# A nanobody on the helical face of a PadR family regulator

The starting design was a nanobody (VHH) modelled against a PadR family transcriptional regulator from a candidate-phylum bacterium. It sat on a helical stretch of the target, with all three CDR loops and part of its framework making contact. The structures and the effects on binding described here were computed rather than measured, and may be mistaken.

Target sequence: MHANDNQFTQLRKGLLEFAILSTLAGARQYVADIMNRLTDTPFETSEGTLYPLLSRLKREELVTYDWVESDVGPPRKYYRLTQIGEARLAQMDEYWHYLYTNIEQLGGNDAKDSTR

Starting nanobody: QVQLVESGGRLVQTGGSLRLSCAASGDTASIYLVGWFRQAPGKEREFVAAIGPLGSRTYYADSVAGRFTISRDNAKNTVALQMNSLKPEDTAIYYCAAADTRSDSPEWDYWGQGTQVTVSS

Computed backbone of the complex, before any changes:
Amino acid sequence: MHANDNQFTQLRKGLLEFAILSTLAGARQYVADIMNRLTDTPFETSEGTLYPLLSRLKREELVTYDWVESDVGPPRKYYRLTQIGEARLAQMDEYWHYLYTNIEQLGGNDAKDSTR
Amino acid sequence: QVQLVESGGRLVQTGGSLRLSCAASGDTASIYLVGWFRQAPGKEREFVAAIGPLGSRTYYADSVAGRFTISRDNAKNTVALQMNSLKPEDTAIYYCAAADTRSDSPEWDYWGQGTQVTVSS
Repeated sequence: MHANDNQFTQLRKGLLEFAILSTLAGARQYVADIMNRLTDTPFETSEGTLYPLLSRLKREELVTYDWVESDVGPPRKYYRLTQIGEARLAQMDEYWHYLYTNIEQLGGNDAKDSTR
Repeated sequence: QVQLVESGGRLVQTGGSLRLSCAASGDTASIYLVGWFRQAPGKEREFVAAIGPLGSRTYYADSVAGRFTISRDNAKNTVALQMNSLKPEDTAIYYCAAADTRSDSPEWDYWGQGTQVTVSS
């Protein structure tokens, strides 16, 4: 229900895929590691949200995993970017900077600085 | 309406170096990312490297990080890939590609015809 969403909830939702892929840049991560890296950021999420997203990202071939043996339990999934995921992350990261720069320029009002 | 033309592919020895170039022409004002992909026989095309329009942000696949350097010359509207410490595994057709701000596609929007790099033992 969006009536109670704060003004930034939709923006964060639109960027969550980008945030998850960023946690895997140059690193492999267990789900717990992904969640830990998102903690204390605007992208903090629950396992109930994260597992379906990771499953979708795998179906889209942006991520994959290897099973890693564990001394204390069943093997665990260790996620990483695929080559397609690396290309997608480059697109998202550069497009994000493009948007940021354009918005910053639009918000730059020379009249704000005229009294200095 | 963007054309990308690669050049510089050739045969080199293992451990050698090679510089590829990609020239862009046409309606390039909305291109926000230019990069390189490669495809070896019988394999899927894979990402290699990319560079933003100002040249300050660069992106590398793990398989080439530290060995390859992407750069750009905006005066000549070209992007280069410097490949050092080449291995036989780097043998592939190398494609220049570009992404356009006007596209919503997860696929890159423009592709060159490719240039062959062969690394011999």

Residues are numbered sequentially along each chain, without an antibody numbering scheme.

The site ran from Gln83 to Tyr98 of the target. At one end, the nanobody's framework residues Phe37, Glu46 and Phe47 covered the target's Gln83, Glu86 and Ala87. Further along, CDR1 lay over Ala90, Gln91, Glu94 and Tyr95, while CDR2 met Ala90, Asp93, Glu94 and His97. CDR3 reached Gln91, Tyr95 and Tyr98.

Each step mutated the best design so far, called the baseline, and was compared with it.

## Step 1: Tyr32→Glu

Tyr32, in the binder's CDR1, packed against the target's Gln91, Glu94 and Tyr95. With glutamate there, predicted binding got worse, and the baseline stayed as it was. The variant could not be placed on the target with confidence. Losing the ring and putting a negative charge near the target's Glu94 may both have contributed.

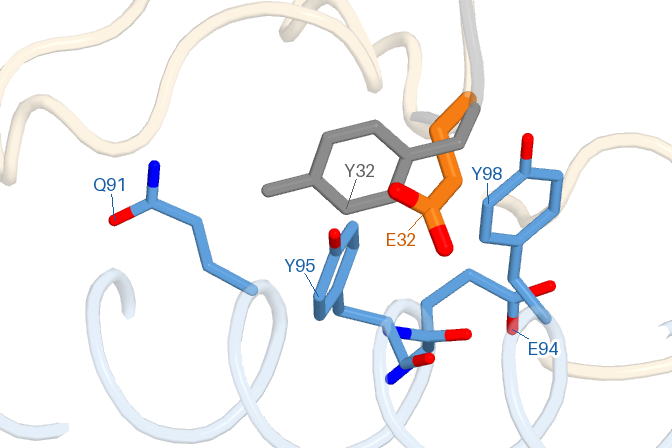
Tyr32→Glu laid onto the earlier design's pose near Gln91, Glu94, Tyr95 and Tyr98, with the old side chain gray, the new one orange and target residues blue. These views use one predicted model apiece and draw its polar contacts as dashes; the description keeps to bonds found in a majority of the models.

## Step 2: Ser56→Asp

Ser56, in CDR2, had no consistent contact with the target. For this binder, aspartate was predicted to help binding, and the mutation was carried into the baseline. Asp56 made no lasting contact either, so the interface did not explain the gain. An effect on the shape of the loop was possible.

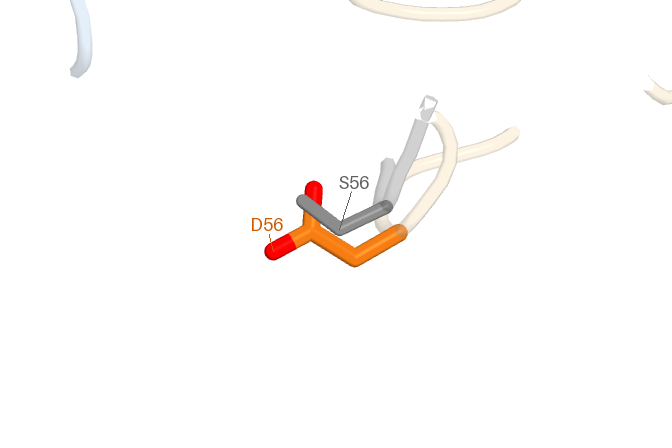
Ser56→Asp, with no target residue close enough to be drawn.

## Step 3: Gly52→Tyr + Pro106→Phe

Gly52, in CDR2, only grazed the target's Glu94, while Pro106, in CDR3, hydrogen-bonded through its backbone to the target's Gln91. Carrying both mutations, the binder was greatly impaired in predicted binding, and the pair was dropped. No reliable pose emerged. A tyrosine may not have fitted where glycine sat, or removing proline may have altered CDR3, but the two effects could not be separated.

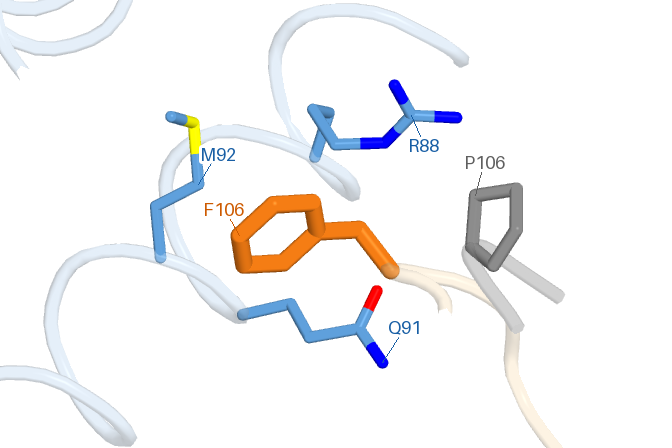
Pro106→Phe beside the target's Arg88, Gln91 and Met92.

## Step 4: Tyr59→Phe + Glu107→Asp

Tyr59, in CDR2, lay against the target's Ala90, Asp93 and Glu94 and hydrogen-bonded to both acidic residues. Glu107, in CDR3, just brushed the target's Gln91. When these were changed together, modelled binding got much worse, and neither mutation was kept.

The variant had no well-defined position on the target. Phenylalanine lacks the hydroxyl that lets tyrosine donate a hydrogen bond to a carboxylate, which made it the likelier cause, although the shorter side chain at 107 could also have mattered.

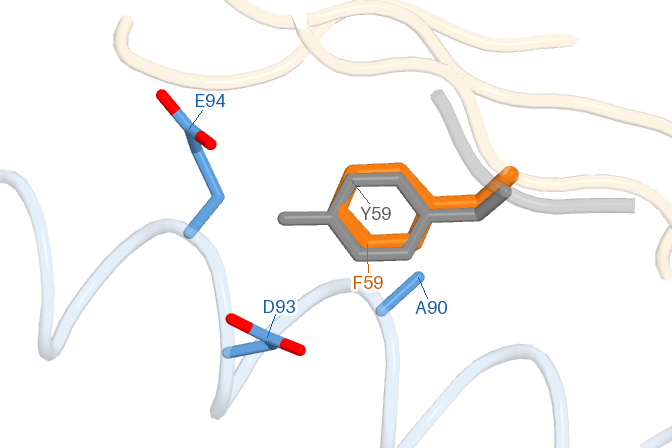
Tyr59→Phe beside the target's Ala90, Asp93 and Glu94.

## Step 5: Tyr32→Phe

This mutation removed only the hydroxyl from the CDR1 ring that rested on the target's Gln91, Glu94 and Tyr95. It was predicted to hinder binding severely and was discarded. The binding mode became uncertain. Tyr32 had shown no hydrogen bond to the target, so its contacts did not account for so large a loss. Apparently a ring alone was not enough.

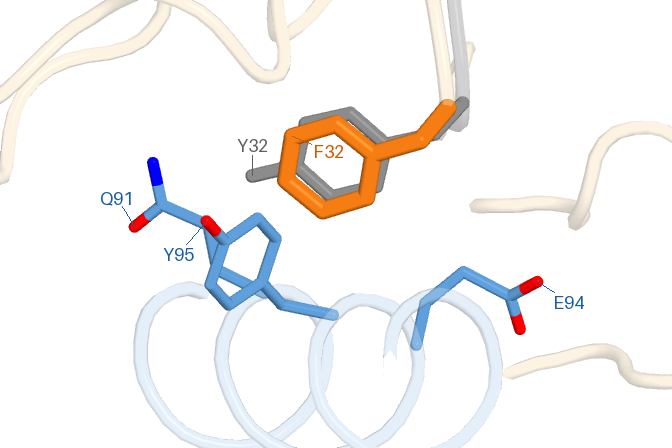
Tyr32→Phe beside the target's Gln91, Glu94 and Tyr95.

## Step 6: Leu33→Asn

Leu33, in CDR1, nestled against the target's Ala90, Gln91 and Glu94. With asparagine, the binder fell far below the baseline in computed binding, so leucine stayed. No convincing pose was found. The methyl group of Ala90 and the aliphatic stems of Gln91 and Glu94 offer a nonpolar patch, and a polar amide was probably costly to bury there.

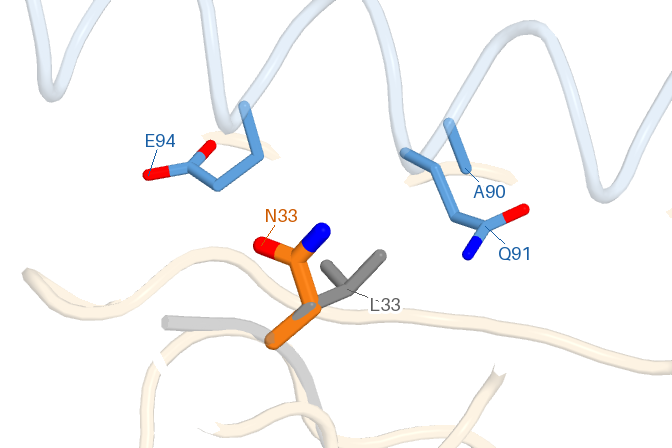
Leu33→Asn laid onto the earlier design's pose near the target's Ala90, Gln91 and Glu94.

## Step 7: Tyr59→Asp + Ser105→Ala

Tyr59 supplied packing on the target's Ala90 and hydrogen bonds to Asp93 and Glu94, whereas Ser105, in CDR3, made only glancing contact with Gln91. With this pair, predicted binding became much worse, and the baseline was retained. The complex could not be modelled reliably. An aspartate at 59 would face the target's carboxylates with a like charge, a plausible cause, though the alanine's share was unknown.

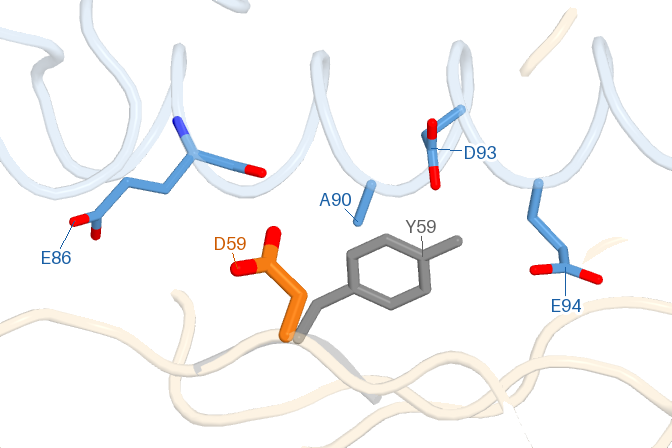
Tyr59→Asp laid onto the earlier design's pose near the target's Glu86, Ala90, Asp93 and Glu94.

## Step 8: Tyr59→Arg

Here the tyrosine over the target's Ala90, Asp93 and Glu94 was replaced on its own, by a positively charged residue. Arginine was predicted to hinder binding greatly and was not adopted. The variant did not settle into a dependable pose. Complementary charge seemed insufficient, perhaps because a long, flexible side chain could not reproduce a flat ring holding a hydrogen-bond donor in place.

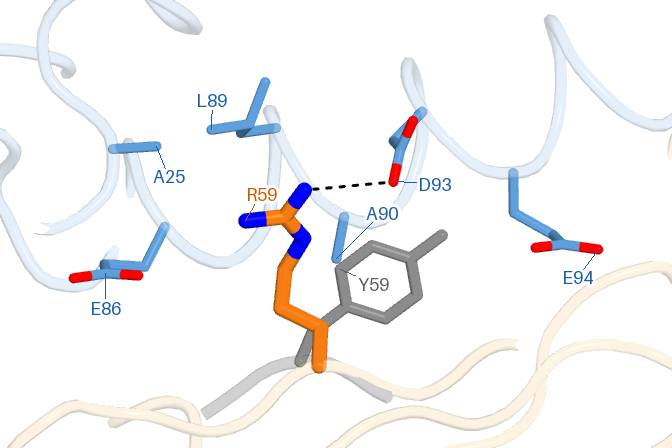
Tyr59→Arg with the target's Ala25, Glu86, Leu89, Ala90, Asp93 and Glu94.

## Step 9: Arg57→Ser

Arg57, in CDR2, formed a salt bridge with the target's Glu94, and both packed against and hydrogen-bonded to His97. Carrying serine, the binder was severely impaired in modelled binding, and arginine remained. Its placement on the target became unreliable. Serine can form hydrogen bonds, but it probably lacked the reach and the charge to engage these partners.

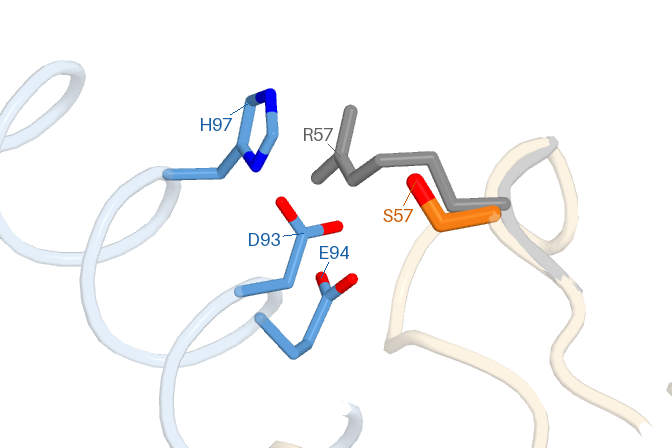
Arg57→Ser laid onto the earlier design's pose near the target's Asp93, Glu94 and His97.

## Step 10: Arg57→Ala

The same arginine, spanning the target's Glu94 and His97, was next cut back to a methyl group. Predicted binding got far worse, and the baseline was unchanged. Again there was no trustworthy pose. Polar and nonpolar short side chains had fared alike, suggesting that this acidic part of the helix called for arginine's length, its charge or both.

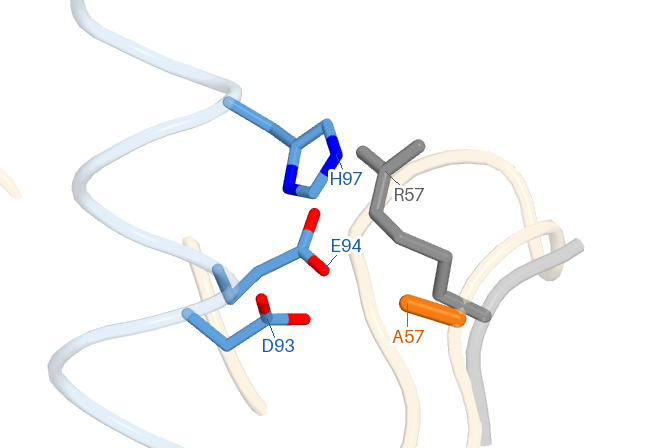
Arg57→Ala laid onto the earlier design's pose near the target's Asp93, Glu94 and His97.

## Step 11: Tyr59→Val

Valine put a small, branched hydrocarbon in place of the tyrosine that contacted the target's Ala90, Asp93 and Glu94. For this binder, it was computed to hinder binding badly, and it was set aside. No clear binding mode remained. Every replacement at 59 had given up the ring, the hydroxyl or both, consistent with the site needing them together, although only arginine and valine were tested alone.

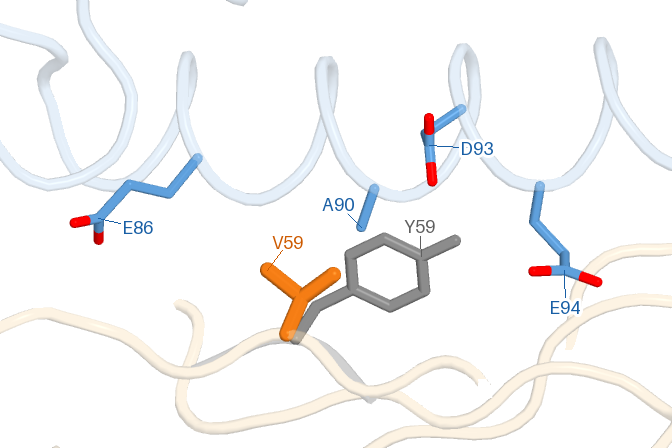
Tyr59→Val laid onto the earlier design's pose near the target's Glu86, Ala90, Asp93 and Glu94.

## Step 12: Pro106→Trp

Pro106, in CDR3, engaged the target through a backbone hydrogen bond to Gln91. Carrying tryptophan, the binder was improved in predicted binding, and Trp106 joined Asp56 in the baseline.

The backbone bond survived, and the new side chain packed against the target's Arg88, Gln91, Met92 and Tyr95. A broad indole suits such a surface of long side chains, methionine and an aromatic ring. That added packing probably outweighed the loss, elsewhere, of the hydrogen bond from the binder's Arg57 to the target's His97. The result also shifted suspicion in step 3 toward Gly52→Tyr, though Phe106 was never tested alone.

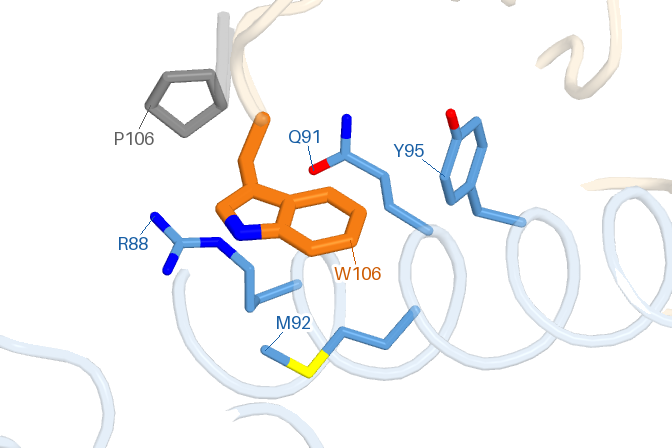
Pro106→Trp beside the target's Arg88, Gln91, Met92 and Tyr95.

## Step 13: Trp106→Leu

Trp106 now covered the target's Arg88, Gln91, Met92 and Tyr95. When it became leucine, modelled binding got worse, so tryptophan was kept. Leu106 preserved the backbone hydrogen bond and the packing on Arg88, Gln91 and Met92, but no longer reached Tyr95. This suggested that the indole's advantage lay in spanning the whole patch.

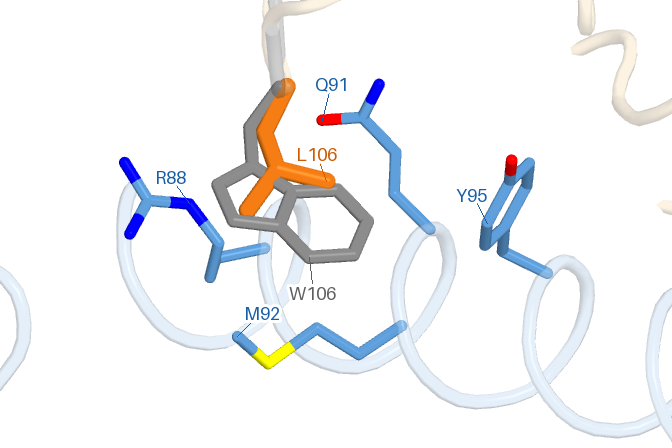
Trp106→Leu beside the target's Arg88, Gln91, Met92 and Tyr95.

## Step 14: Leu33→Ile + Pro53→Trp

Leu33 still packed on the target's Ala90, Gln91 and Glu94, while Pro53, in CDR2, by now lay only at the fringe of Glu94. Together these mutations were predicted to help binding, and both entered the baseline.

Ile33 kept leucine's partners, as expected for a nonpolar side chain of the same size, and Trp53 scarcely met Glu94. The gains appeared nearby: the binder's Leu54 packed on the target's Tyr98, and Arg57 recovered its hydrogen bond to His97. CDR2 may have settled differently against the helix, but neither mutation could be credited individually.

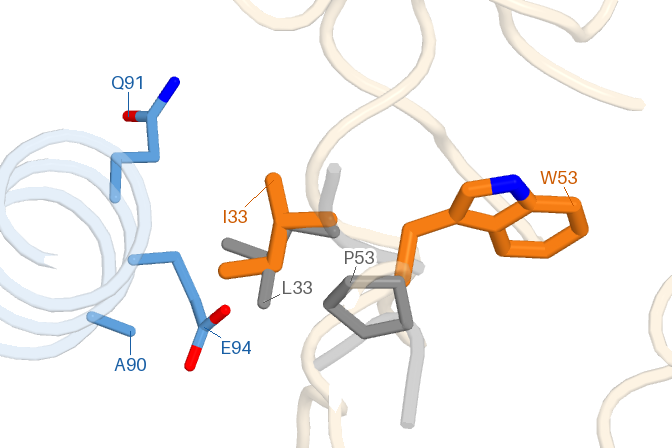
Leu33→Ile + Pro53→Trp, with the target's Ala90, Gln91 and Glu94.

## Step 15: Asp104→Ser

Asp104, in CDR3, had no persistent partner on the target. Carrying serine, the binder was essentially unchanged in predicted binding, and the baseline stood. Ser104 also stayed clear of the target, so the charge at this position seemed to matter little.

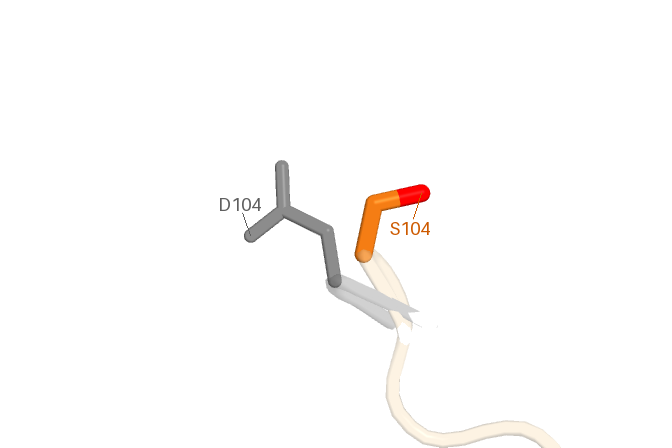
Asp104→Ser, with no target residue near enough to be shown.

## Step 16: Ser103→Gly

Ser103, also in CDR3, made no regular contact with the target. With glycine, computed binding stayed about where it was, and the mutation was not taken forward. Gly103 remained out of the interface. The binder's Arg57 gained a salt bridge to the target's Asp93, without any clear benefit.

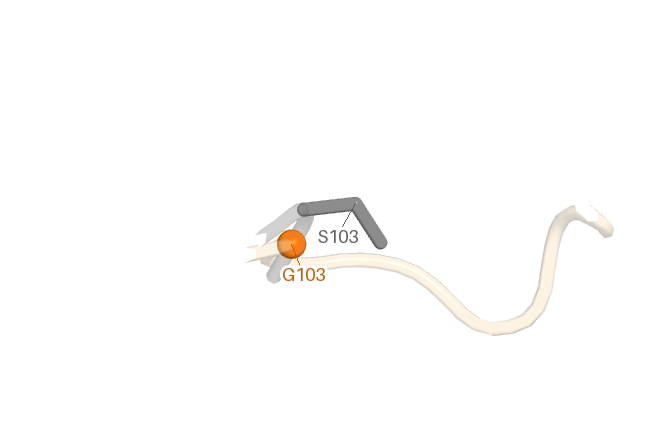
Ser103→Gly, with no target residue within drawing range.

## Step 17: Tyr32→Gly

Glycine removed the entire CDR1 side chain that lay on the target's Gln91, Glu94 and Tyr95. This was predicted to hinder binding, and Tyr32 was retained.

Gly32 only skimmed Glu94, and a new salt bridge from the binder's Arg57 to the target's Asp93 did not compensate. Lost packing was a likely cause, but not the whole story at this position, since phenylalanine had kept the ring and suffered a larger setback against an earlier baseline.

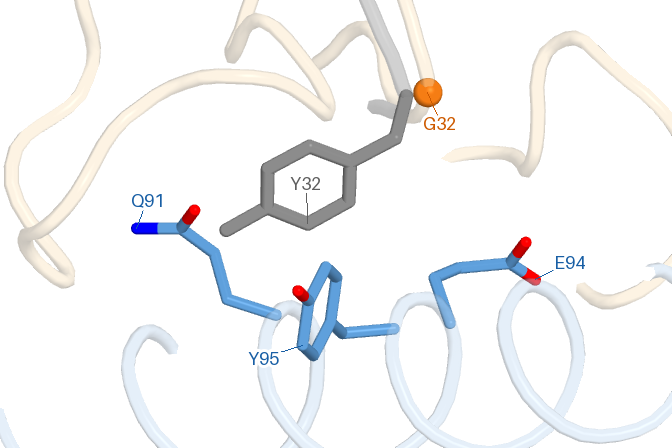
Tyr32→Gly beside the target's Gln91, Glu94 and Tyr95.

## The resulting design

The best design was the baseline reached in step 14, carrying Leu33→Ile + Pro53→Trp + Ser56→Asp + Pro106→Trp. Its predicted binding was far better than that of the starting nanobody, and its interface was modelled with confidence.

Final nanobody: QVQLVESGGRLVQTGGSLRLSCAASGDTASIYIVGWFRQAPGKEREFVAAIGWLGDRTYYADSVAGRFTISRDNAKNTVALQMNSLKPEDTAIYYCAAADTRSDSWEWDYWGQGTQVTVSS

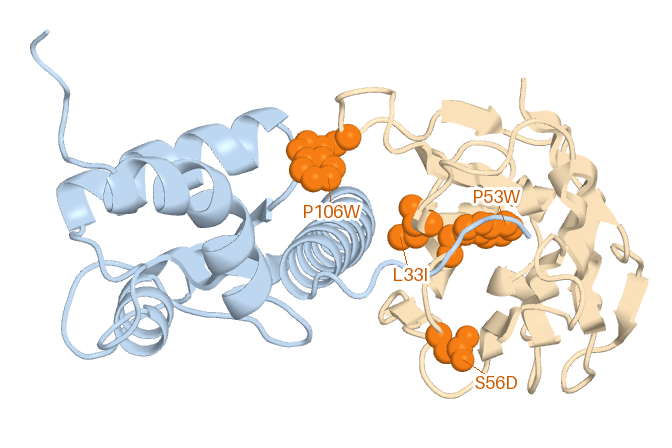
The whole final complex, with the target pale blue, the binder pale orange and the side chains that differ from the start as orange spheres.

## What this target wants from a binder

The predictions favored a binder that combined packing with well-placed polar groups around the target's Gln91 and Glu94. In CDR2, that meant tyrosine at 59, lying on Ala90 and hydrogen-bonding to Asp93 and Glu94, and arginine at 57, reaching Glu94 and His97. In CDR1, it meant tyrosine at 32 and a branched nonpolar side chain at 33. In CDR3, tryptophan was preferred at 106, where it covered the target's Arg88, Gln91, Met92 and Tyr95.

Asp56, and Trp53 in combination with Ile33, were also favored, although direct contacts did not explain why. The binder's Trp108 on Gln91, Leu54 and Thr101 on Tyr98, and the framework contacts with Gln83, Glu86 and Ala87 completed the interface but were never varied. Positions 103 and 104 tolerated the small residues tried.

The predictions argued against shortening Arg57, putting a polar amide at 33, shrinking Trp106, or replacing either interface tyrosine, even with phenylalanine. Bulk at 52 remained suspect. Charge complementarity alone was a poor guide, since neither arginine at 59 nor the variants that gained a salt bridge to the target's Asp93 improved predicted binding.